# Reviewing a helical minibinder against a DUF3572 protein

An asparagine marked this site, hydrogen-bonded to the binder's backbone amid a patch of leucines, with charged residues around the edge. It belonged to the target, a DUF3572 domain-containing protein from a Rhodospirillaceae bacterium.

Target sequence: MPPSTNYDIESAETLALKAINFILADENLQQGFMATSGIAPEDFKALLGSPDFLGGVLDFLLGNEEQLIKFCEEYEINPADPARARHAFPGAVLDY

Starting minibinder, 83 residues: SRSFAVFLLVLVIFFHLLKYALRIGREEYAREYARDILEEIRGALGEEEVSEEDVDEFIEEMKRIKSAEEFVDYVRRILRRAR

Folding the sequences together gives this model.
Amino acid sequence: MPPSTNYDIESAETLALKAINFILADENLQQGFMATSGIAPEDFKALLGSPDFLGGVLDFLLGNEEQLIKFCEEYEINPADPARARHAFPGAVLDY
Amino acid sequence: SRSFAVFLLVLVIFFHLLKYALRIGREEYAREYARDILEEIRGALGEEEVSEEDVDEFIEEMKRIKSAEEFVDYVRRILRRAR
């Protein structure tokens, strides 16, 4: 599969896993994510394979500019990459 | 490698969920995450199945570990000694 204007799916999955780790490492951010998503902690393992869930993780950060910037700085990610990666998963909000 | 990096990312997620489960008093789920971590590590090493005693000892170790960095160091130490 040649590269296109879309973010590579494998790279998007890796970025989403980094985002989950960023969220879970901070107790306040973790609590906010659990409350917003309604996902019980015991269900997390099954959801790691879900493109809808991974997209939702990125949406959580994309809706929180301060944390998105911190995430990109901590993981040395190009600030444009989270929005690009979001489009590899279903249900992307185009006006992000 | 990239495969190893993904392996570690998933294990760190489980570590965080284990710590979260302990914090909210859901020890049964902390044990499930502990078992998941141990099974992944032993699967990578080709080693025997996880016992309940192994899970007990692992949880006590995880209670002493305060950060993802410490957890990754712990995992690296196990993988290095077994190889």

The structures were predictions, and every binding outcome was inferred from them rather than measured.

That asparagine, target Asn21, bonded to the binder's first helix at Leu9 and Ile13. Along the same helix, Ile13, Phe14 and Leu17 covered target Ile20, Leu24, Phe44 and Leu48. The binder's second helix met target Pro41, Glu42 and Lys45.

## The first helix and its flanking salt bridges

Arg2Ser, Phe14Ser and Asp36Ala, applied to the starting design, yielded a far looser predicted binder. The salt bridges to target Glu10 and Lys45 disappeared, and serine could not replace the phenyl ring lying against target Lys45 and Leu48. Lost packing and lost charge pairing may both have contributed.

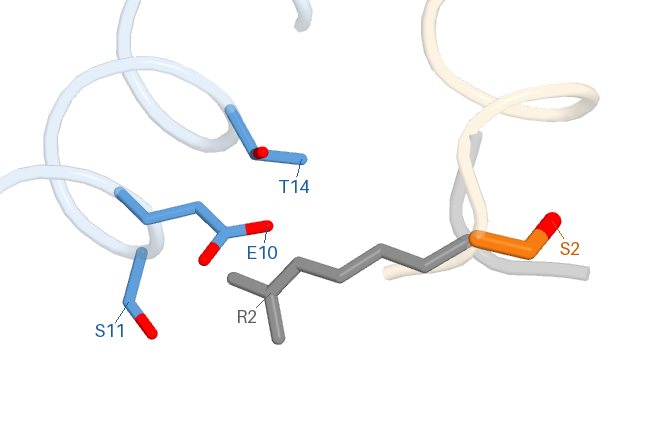
Arg2Ser near target Glu10, with the old side chain gray, the new one orange and target residues blue. Here and below, any dashes link polar atoms that lie close in one sampled model; some don't hold up in repeat predictions, and the text doesn't count them.

For the mutant with Arg2His, His16Met and Leu17Asn, computed affinity was far lower than for the running best. Binder Met16 kept the histidine's contacts, but Asn17 only grazed target Leu24 and Phe44, and binder Ile13 lost its backbone bond to target Asn21. A polar amide probably suited this greasy patch poorly.

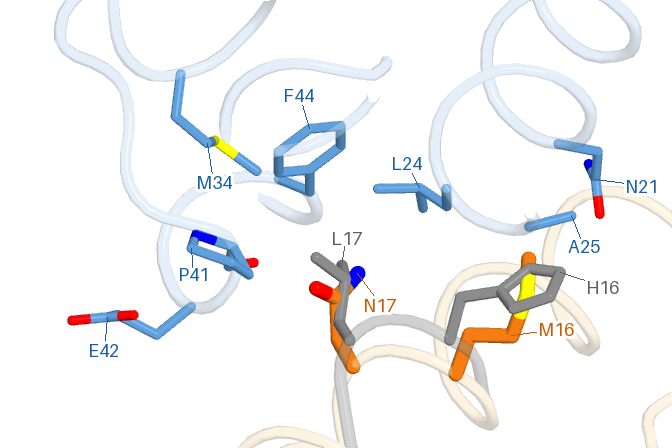
His16Met and Leu17Asn beside target Asn21, Leu24 and Phe44.

## Around target Leu17 and Lys18

The prediction for Arg2Lys, Leu9Arg and Arg23Leu was that binding went sharply down. Binder Arg9 left target Leu17 and brought a positive charge close to target Lys18, a likely repulsion. The salt bridges to target Glu10 and Glu27 went as well.

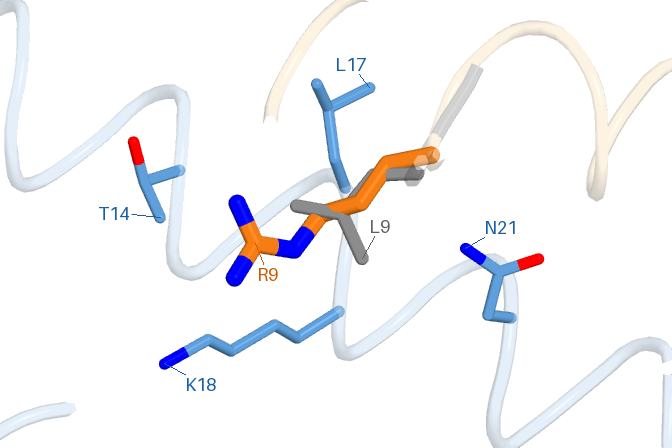
Leu9Arg beside target Leu17 and Lys18.

The binder bearing Leu9Asn, His16Val and Tyr20Trp was predicted to underperform the running best by a wide margin. Binder Asn9 gave up target Lys18 and the bond to target Asn21, Val16 no longer reached target Ala25, and Trp20 lay on target Pro41 and Glu42 instead of Gln30. The losses seemed spread along the helix.

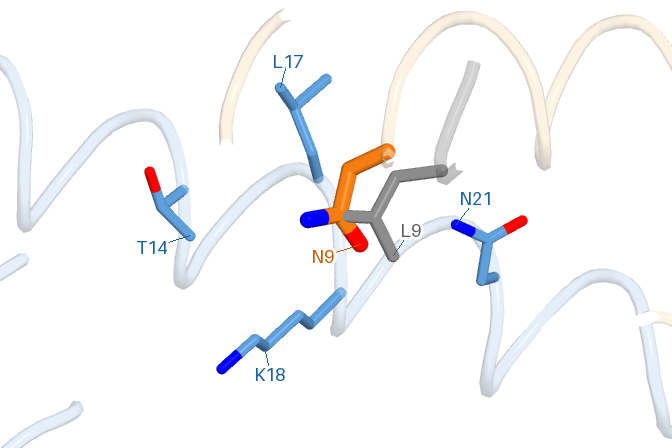
Leu9Asn beside target Leu17, Lys18 and Asn21.

Leu9Phe, Val12Thr and Tyr20Leu were introduced next, and modelled binding was essentially unchanged. Binder Phe9 kept the leucine's contacts and added target Thr14, Thr12 stayed on target Asn21, and Leu20 spanned target Gln30 and Pro41. The extra packing brought no evident gain, so the starting design remained the running best.

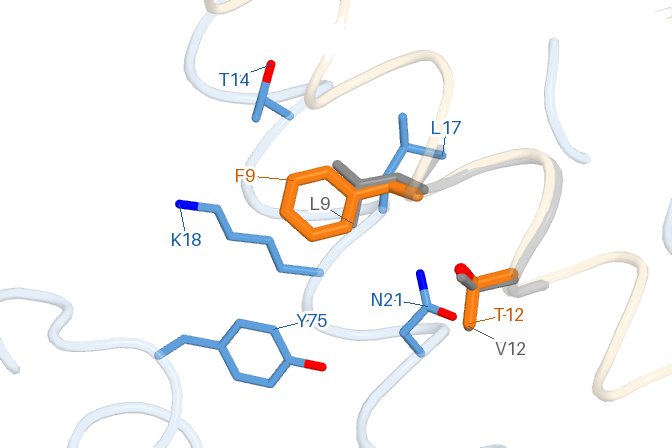
Leu9Phe and Val12Thr near target Thr14, Leu17 and Asn21.

Leu9Trp, Tyr29Leu and Asp36Trp were expected to leave the binder much less able to bind. Binder Trp9 kept its position's contacts and reached target Tyr75, while Leu29 stayed on target Glu42. Binder Trp36 forfeited the salt bridge to target Lys45, but Arg26 gained one to target Glu42, so the contacts did not readily explain so large a drop.

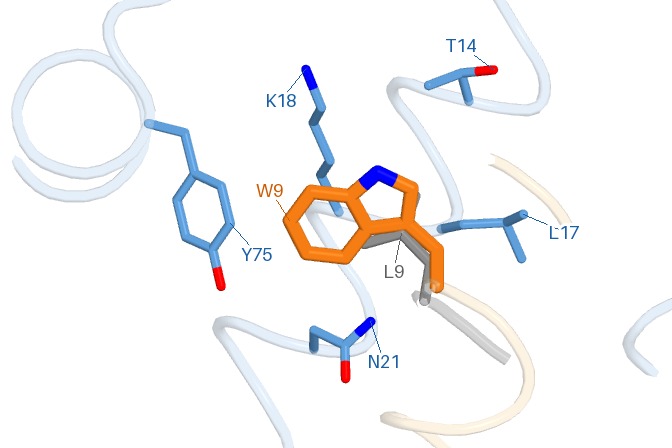
Leu9Trp with target Leu17, Lys18 and Tyr75.

## The hydrophobic centre

Arg2Leu, Leu9Met and Ile13Arg yielded a far weaker predicted binder, which could not be placed reliably on the target. Binder Ile13 had nestled against target Ile20 and Leu48. Burying a charge there was a plausible cause, though the changes were not tested separately.

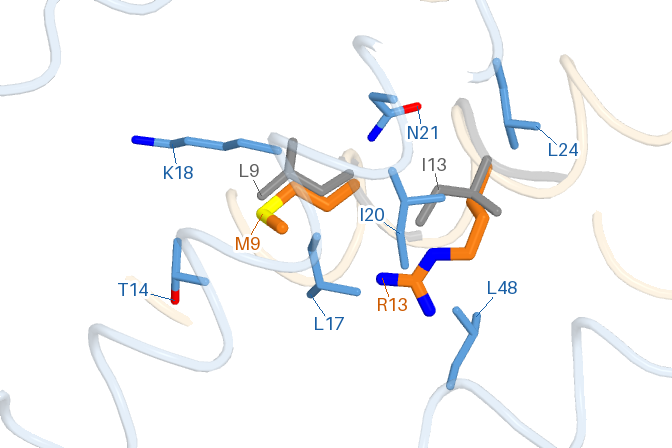
Ile13Arg and Leu9Met, laid onto the earlier design's pose, with target Leu17, Ile20 and Leu48.

With Leu9Ile, Leu17Phe and Tyr33Trp, computed affinity was lower than for the running best. Binder Ile9 behaved like leucine, and Phe17 added contact with target Met34. However, binder Trp33 shifted to target Phe44 and Lys45, giving up the tyrosine's hydrogen bond to the target Pro41 backbone, and binder Arg2 let go of target Glu10. The larger rings may have disturbed the fit.

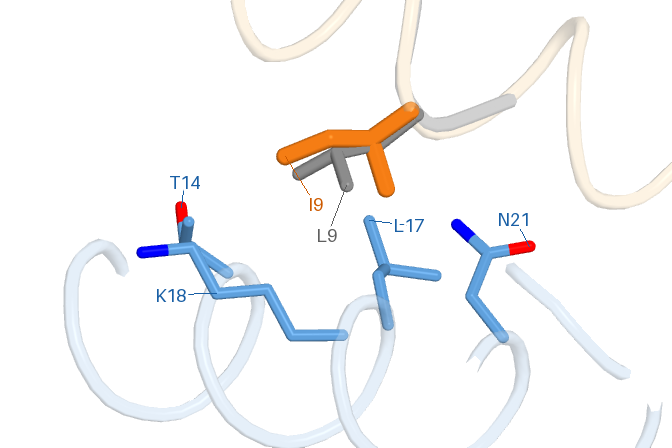
Leu9Ile beside target Leu17 and Lys18.

For Arg2Asn, Leu17Tyr and Tyr20Leu, predicted binding was steeply down. No dependable pose emerged, leaving the new contacts unknown. Tyrosine may have been too bulky and polar for the spot binder Leu17 had held against target Leu24 and Phe44.

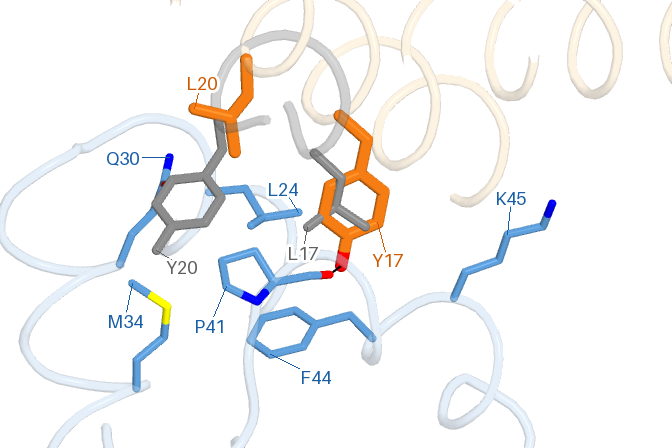
Leu17Tyr and Tyr20Leu with target Leu24, Gln30 and Phe44.

The binder bearing Ile13Val, Leu17Asp and Arg23Glu fell far short of the running best in prediction, and its placement was uncertain. In the old pose, binder Asp17 would have buried a charge against target Leu24 and Phe44, while Glu23 would have faced the like charge of target Glu27.

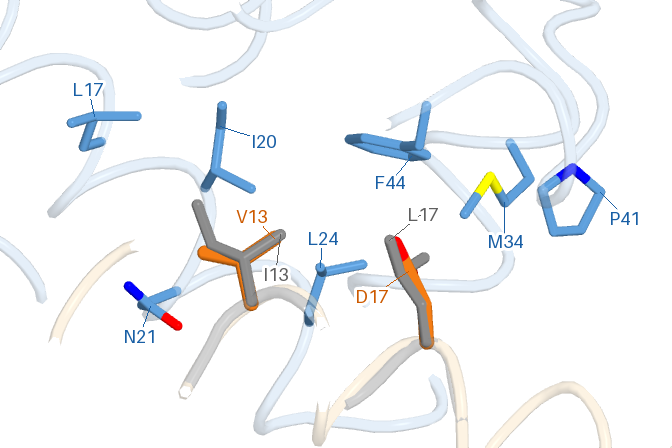
Ile13Val and Leu17Asp, laid onto the earlier design's pose, with target Ile20, Leu24 and Phe44.

Another mutant combined Arg2Asn, Val12Lys and Ile13Val, with about no change in modelled binding. Binder Val13 still covered target Ile20 and Leu48, and Lys12 rested on target Asn21. Binder Asn2 lost the salt bridge to target Glu10, suggesting that this outlying pair was dispensable. The changes were not kept.

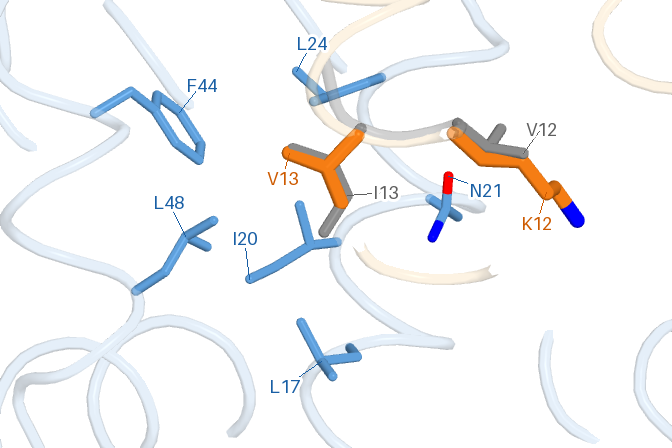
Ile13Val and Val12Lys near target Ile20, Asn21 and Leu48.

The Leu17Arg, Tyr20Trp and Tyr29His mutant was expected to be far less able to bind. Its docking was too uncertain to read contacts from. Binder Arg17 was a likely culprit, since it would have put a long, charged side chain on target Leu24 and Phe44.

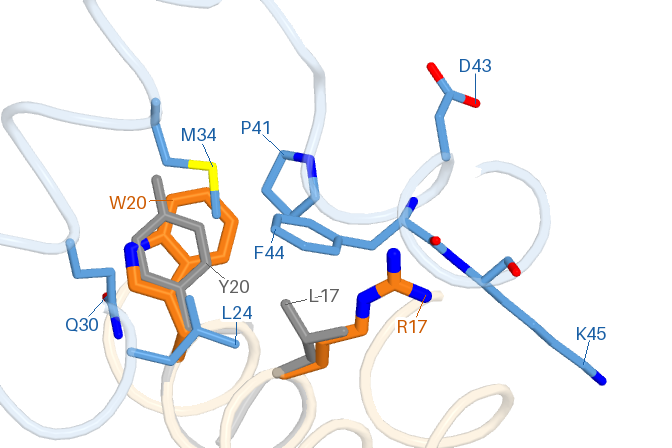
Leu17Arg and Tyr20Trp, laid onto the earlier design's pose, with target Leu24, Gln30 and Phe44.

Val6Asp, Leu17Phe and Arg23Tyr yielded a looser predicted binder. Binder Asp6 gained a hydrogen bond to target Thr14, and Phe17 retained target Leu24 and Phe44, but Tyr23 lost the arginine's links to target Glu27 and Gln30. That loss, or the extra bulk at binder position 17, may have outweighed the new bond.

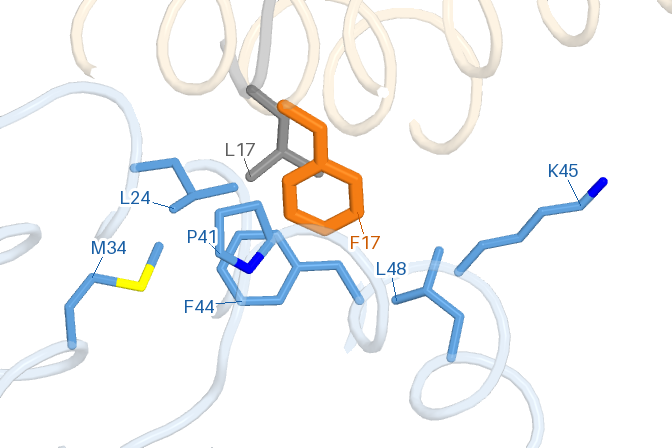
Leu17Phe among target Leu24, Met34 and Phe44.

## The rim at target Ala25, Gln30 and Pro41

For His16Trp, Tyr20Ile and Tyr33Phe, computed affinity was higher, and this mutant became the running best. Binder Trp16 stayed on target Leu24 and Ala25, while Ile20 kept target Gln30 and joined binder Leu17 in newly touching target Pro41. Binder Phe33 lost the hydrogen bond to that proline's backbone and merely brushed it. Aliphatic packing around the proline may have more than compensated, though no change was isolated.

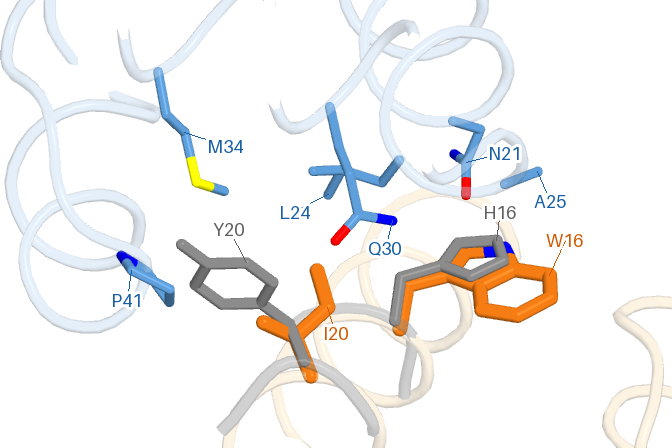
His16Trp and Tyr20Ile with target Leu24, Ala25, Gln30 and Pro41.

On that new background, the prediction for Trp16His, Ile24Arg and Tyr29Leu was that binding went up, and all were carried forward. The restored binder His16 touched target Asn21 as well as Leu24 and Ala25, and binder Leu29 stayed on target Glu42. Binder Ile24 had hardly reached the target, whereas Arg24 hydrogen-bonded to target Gln30 as binder Arg23 released it. Arginine's reach plausibly suited this polar rim, and the reversal suggested that tryptophan had not been essential.

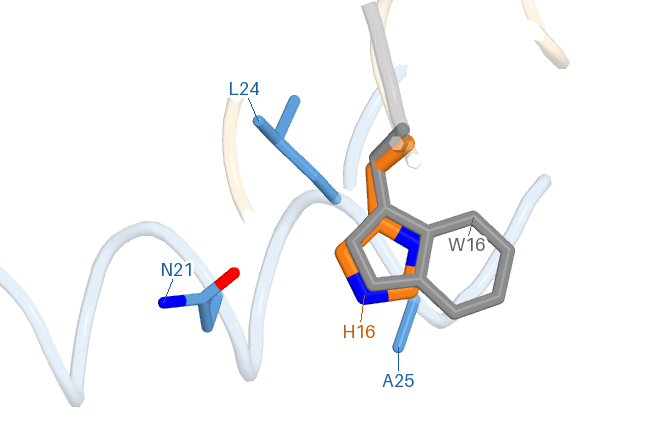
Trp16His beside target Asn21, Leu24 and Ala25.

## From target Leu48 across to Asn21

The binder bearing Phe14Met, Leu17Met and Asp36Trp was predicted to underperform the new running best. Binder Met17 kept the leucine's contacts and added target Met34. Target Lys45, however, lost both its packing against binder Phe14 and its salt bridge with binder Asp36, which may have accounted for the decline.

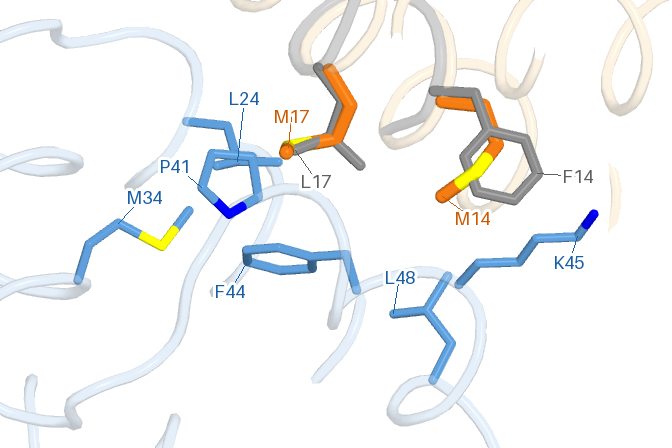
Leu17Met and Phe14Met with target Met34, Phe44, Lys45 and Leu48.

Ile13Leu, His16Thr and Phe33Glu were made together, and the outcome for modelled binding was a large decline. Binder Leu13 no longer lay against target Leu17 or Asn21, Thr16 kept only target Leu24, and binder Phe14 and Leu17 came away from target Leu48 and Phe44, respectively. A new salt bridge from binder Glu33 to target Lys45 apparently could not offset the looser centre.

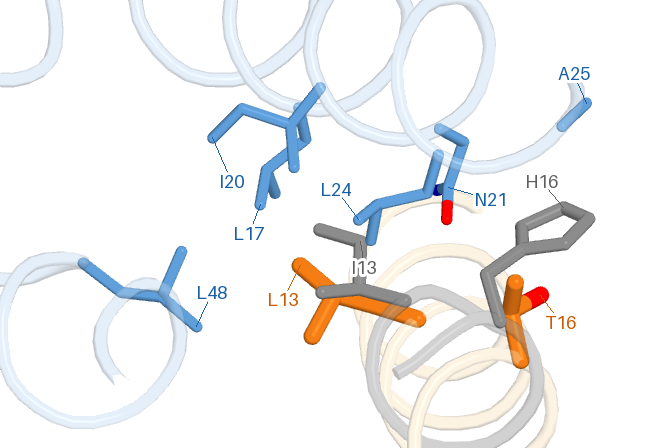
Ile13Leu and His16Thr near target Ile20, Asn21 and Leu24.

Val6Met, Leu9Glu and Phe14Val were expected to leave the binder far less able to bind. It adopted a different pose, with Met6 on target Gln30, Glu9 on target Pro41 and Val14 scarcely in contact. Charging binder position 9 and shrinking position 14 probably removed anchors for the original arrangement.

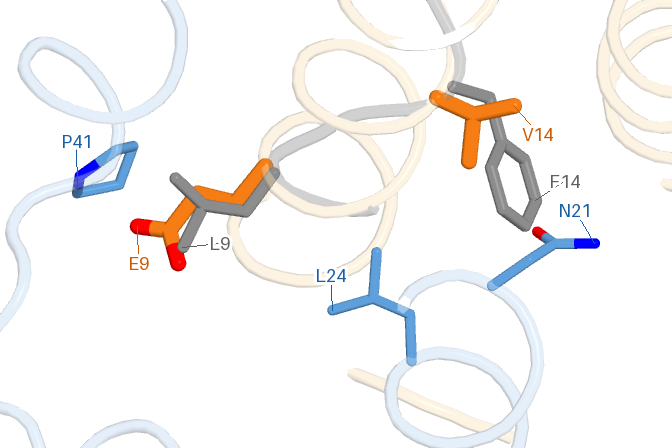
Leu9Glu and Phe14Val, with the old binder laid onto the new pose, near target Asn21, Leu24 and Pro41.

Leu9Gln, Val12Ser and His16Tyr yielded a much looser predicted binder. Binder Gln9 and Tyr16 kept their predecessors' contacts, but Ser12 only skimmed target Asn21. Binder Ile13 and Arg24 also lost their hydrogen bonds to target Asn21 and Gln30. Thinner nonpolar cover around the asparagine was a possible reason.

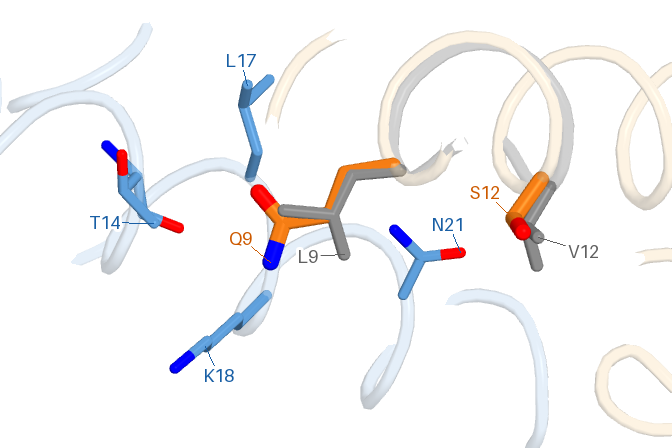
Leu9Gln and Val12Ser beside target Leu17, Lys18 and Asn21.

## The whole interface

The best design overall carried Tyr20Ile, Ile24Arg, Tyr29Leu and Tyr33Phe, and was predicted to bind far better than the start, in a confidently modelled complex.

Final sequence: SRSFAVFLLVLVIFFHLLKIALRRGREELAREFARDILEEIRGALGEEEVSEEDVDEFIEEMKRIKSAEEFVDYVRRILRRAR

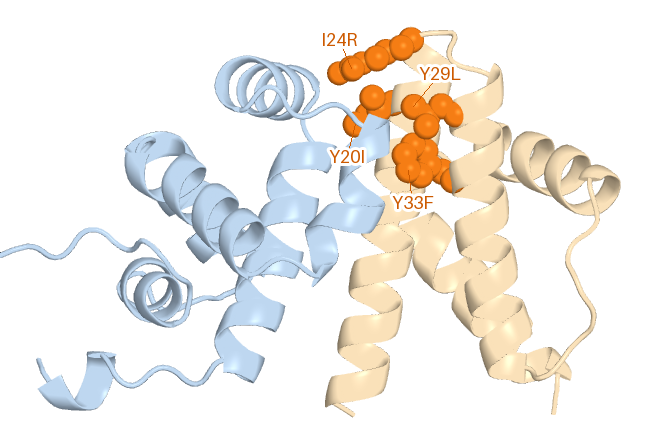
The final complex, with the target pale blue, the binder pale orange and side chains that differ from the start as orange spheres.

The predictions favored a hydrophobic face at binder positions 9, 13, 14 and 17, with backbone hydrogen bonds to target Asn21. Because changes came in groups, individual preferences remained inferences. Position 9 accepted leucine or phenylalanine, and position 13 the beta-branched isoleucine or valine. The best designs kept binder Phe14 and Leu17, with histidine or tryptophan at position 16 over target Leu24 and Ala25.

At the rim, the predictions favored binder Ile20 and Phe33 around target Pro41, binder Arg24 toward target Gln30, and binder Leu29 on target Glu42. Binder Arg23, Arg26 and Asp36 paired with target Glu27, Glu42 and Lys45, respectively, whereas binder Arg2 looked expendable. The changes to avoid were polar or charged side chains at binder positions 9, 13 and 17, small ones at 14 and 16, and like charges facing target Lys18 or Glu27.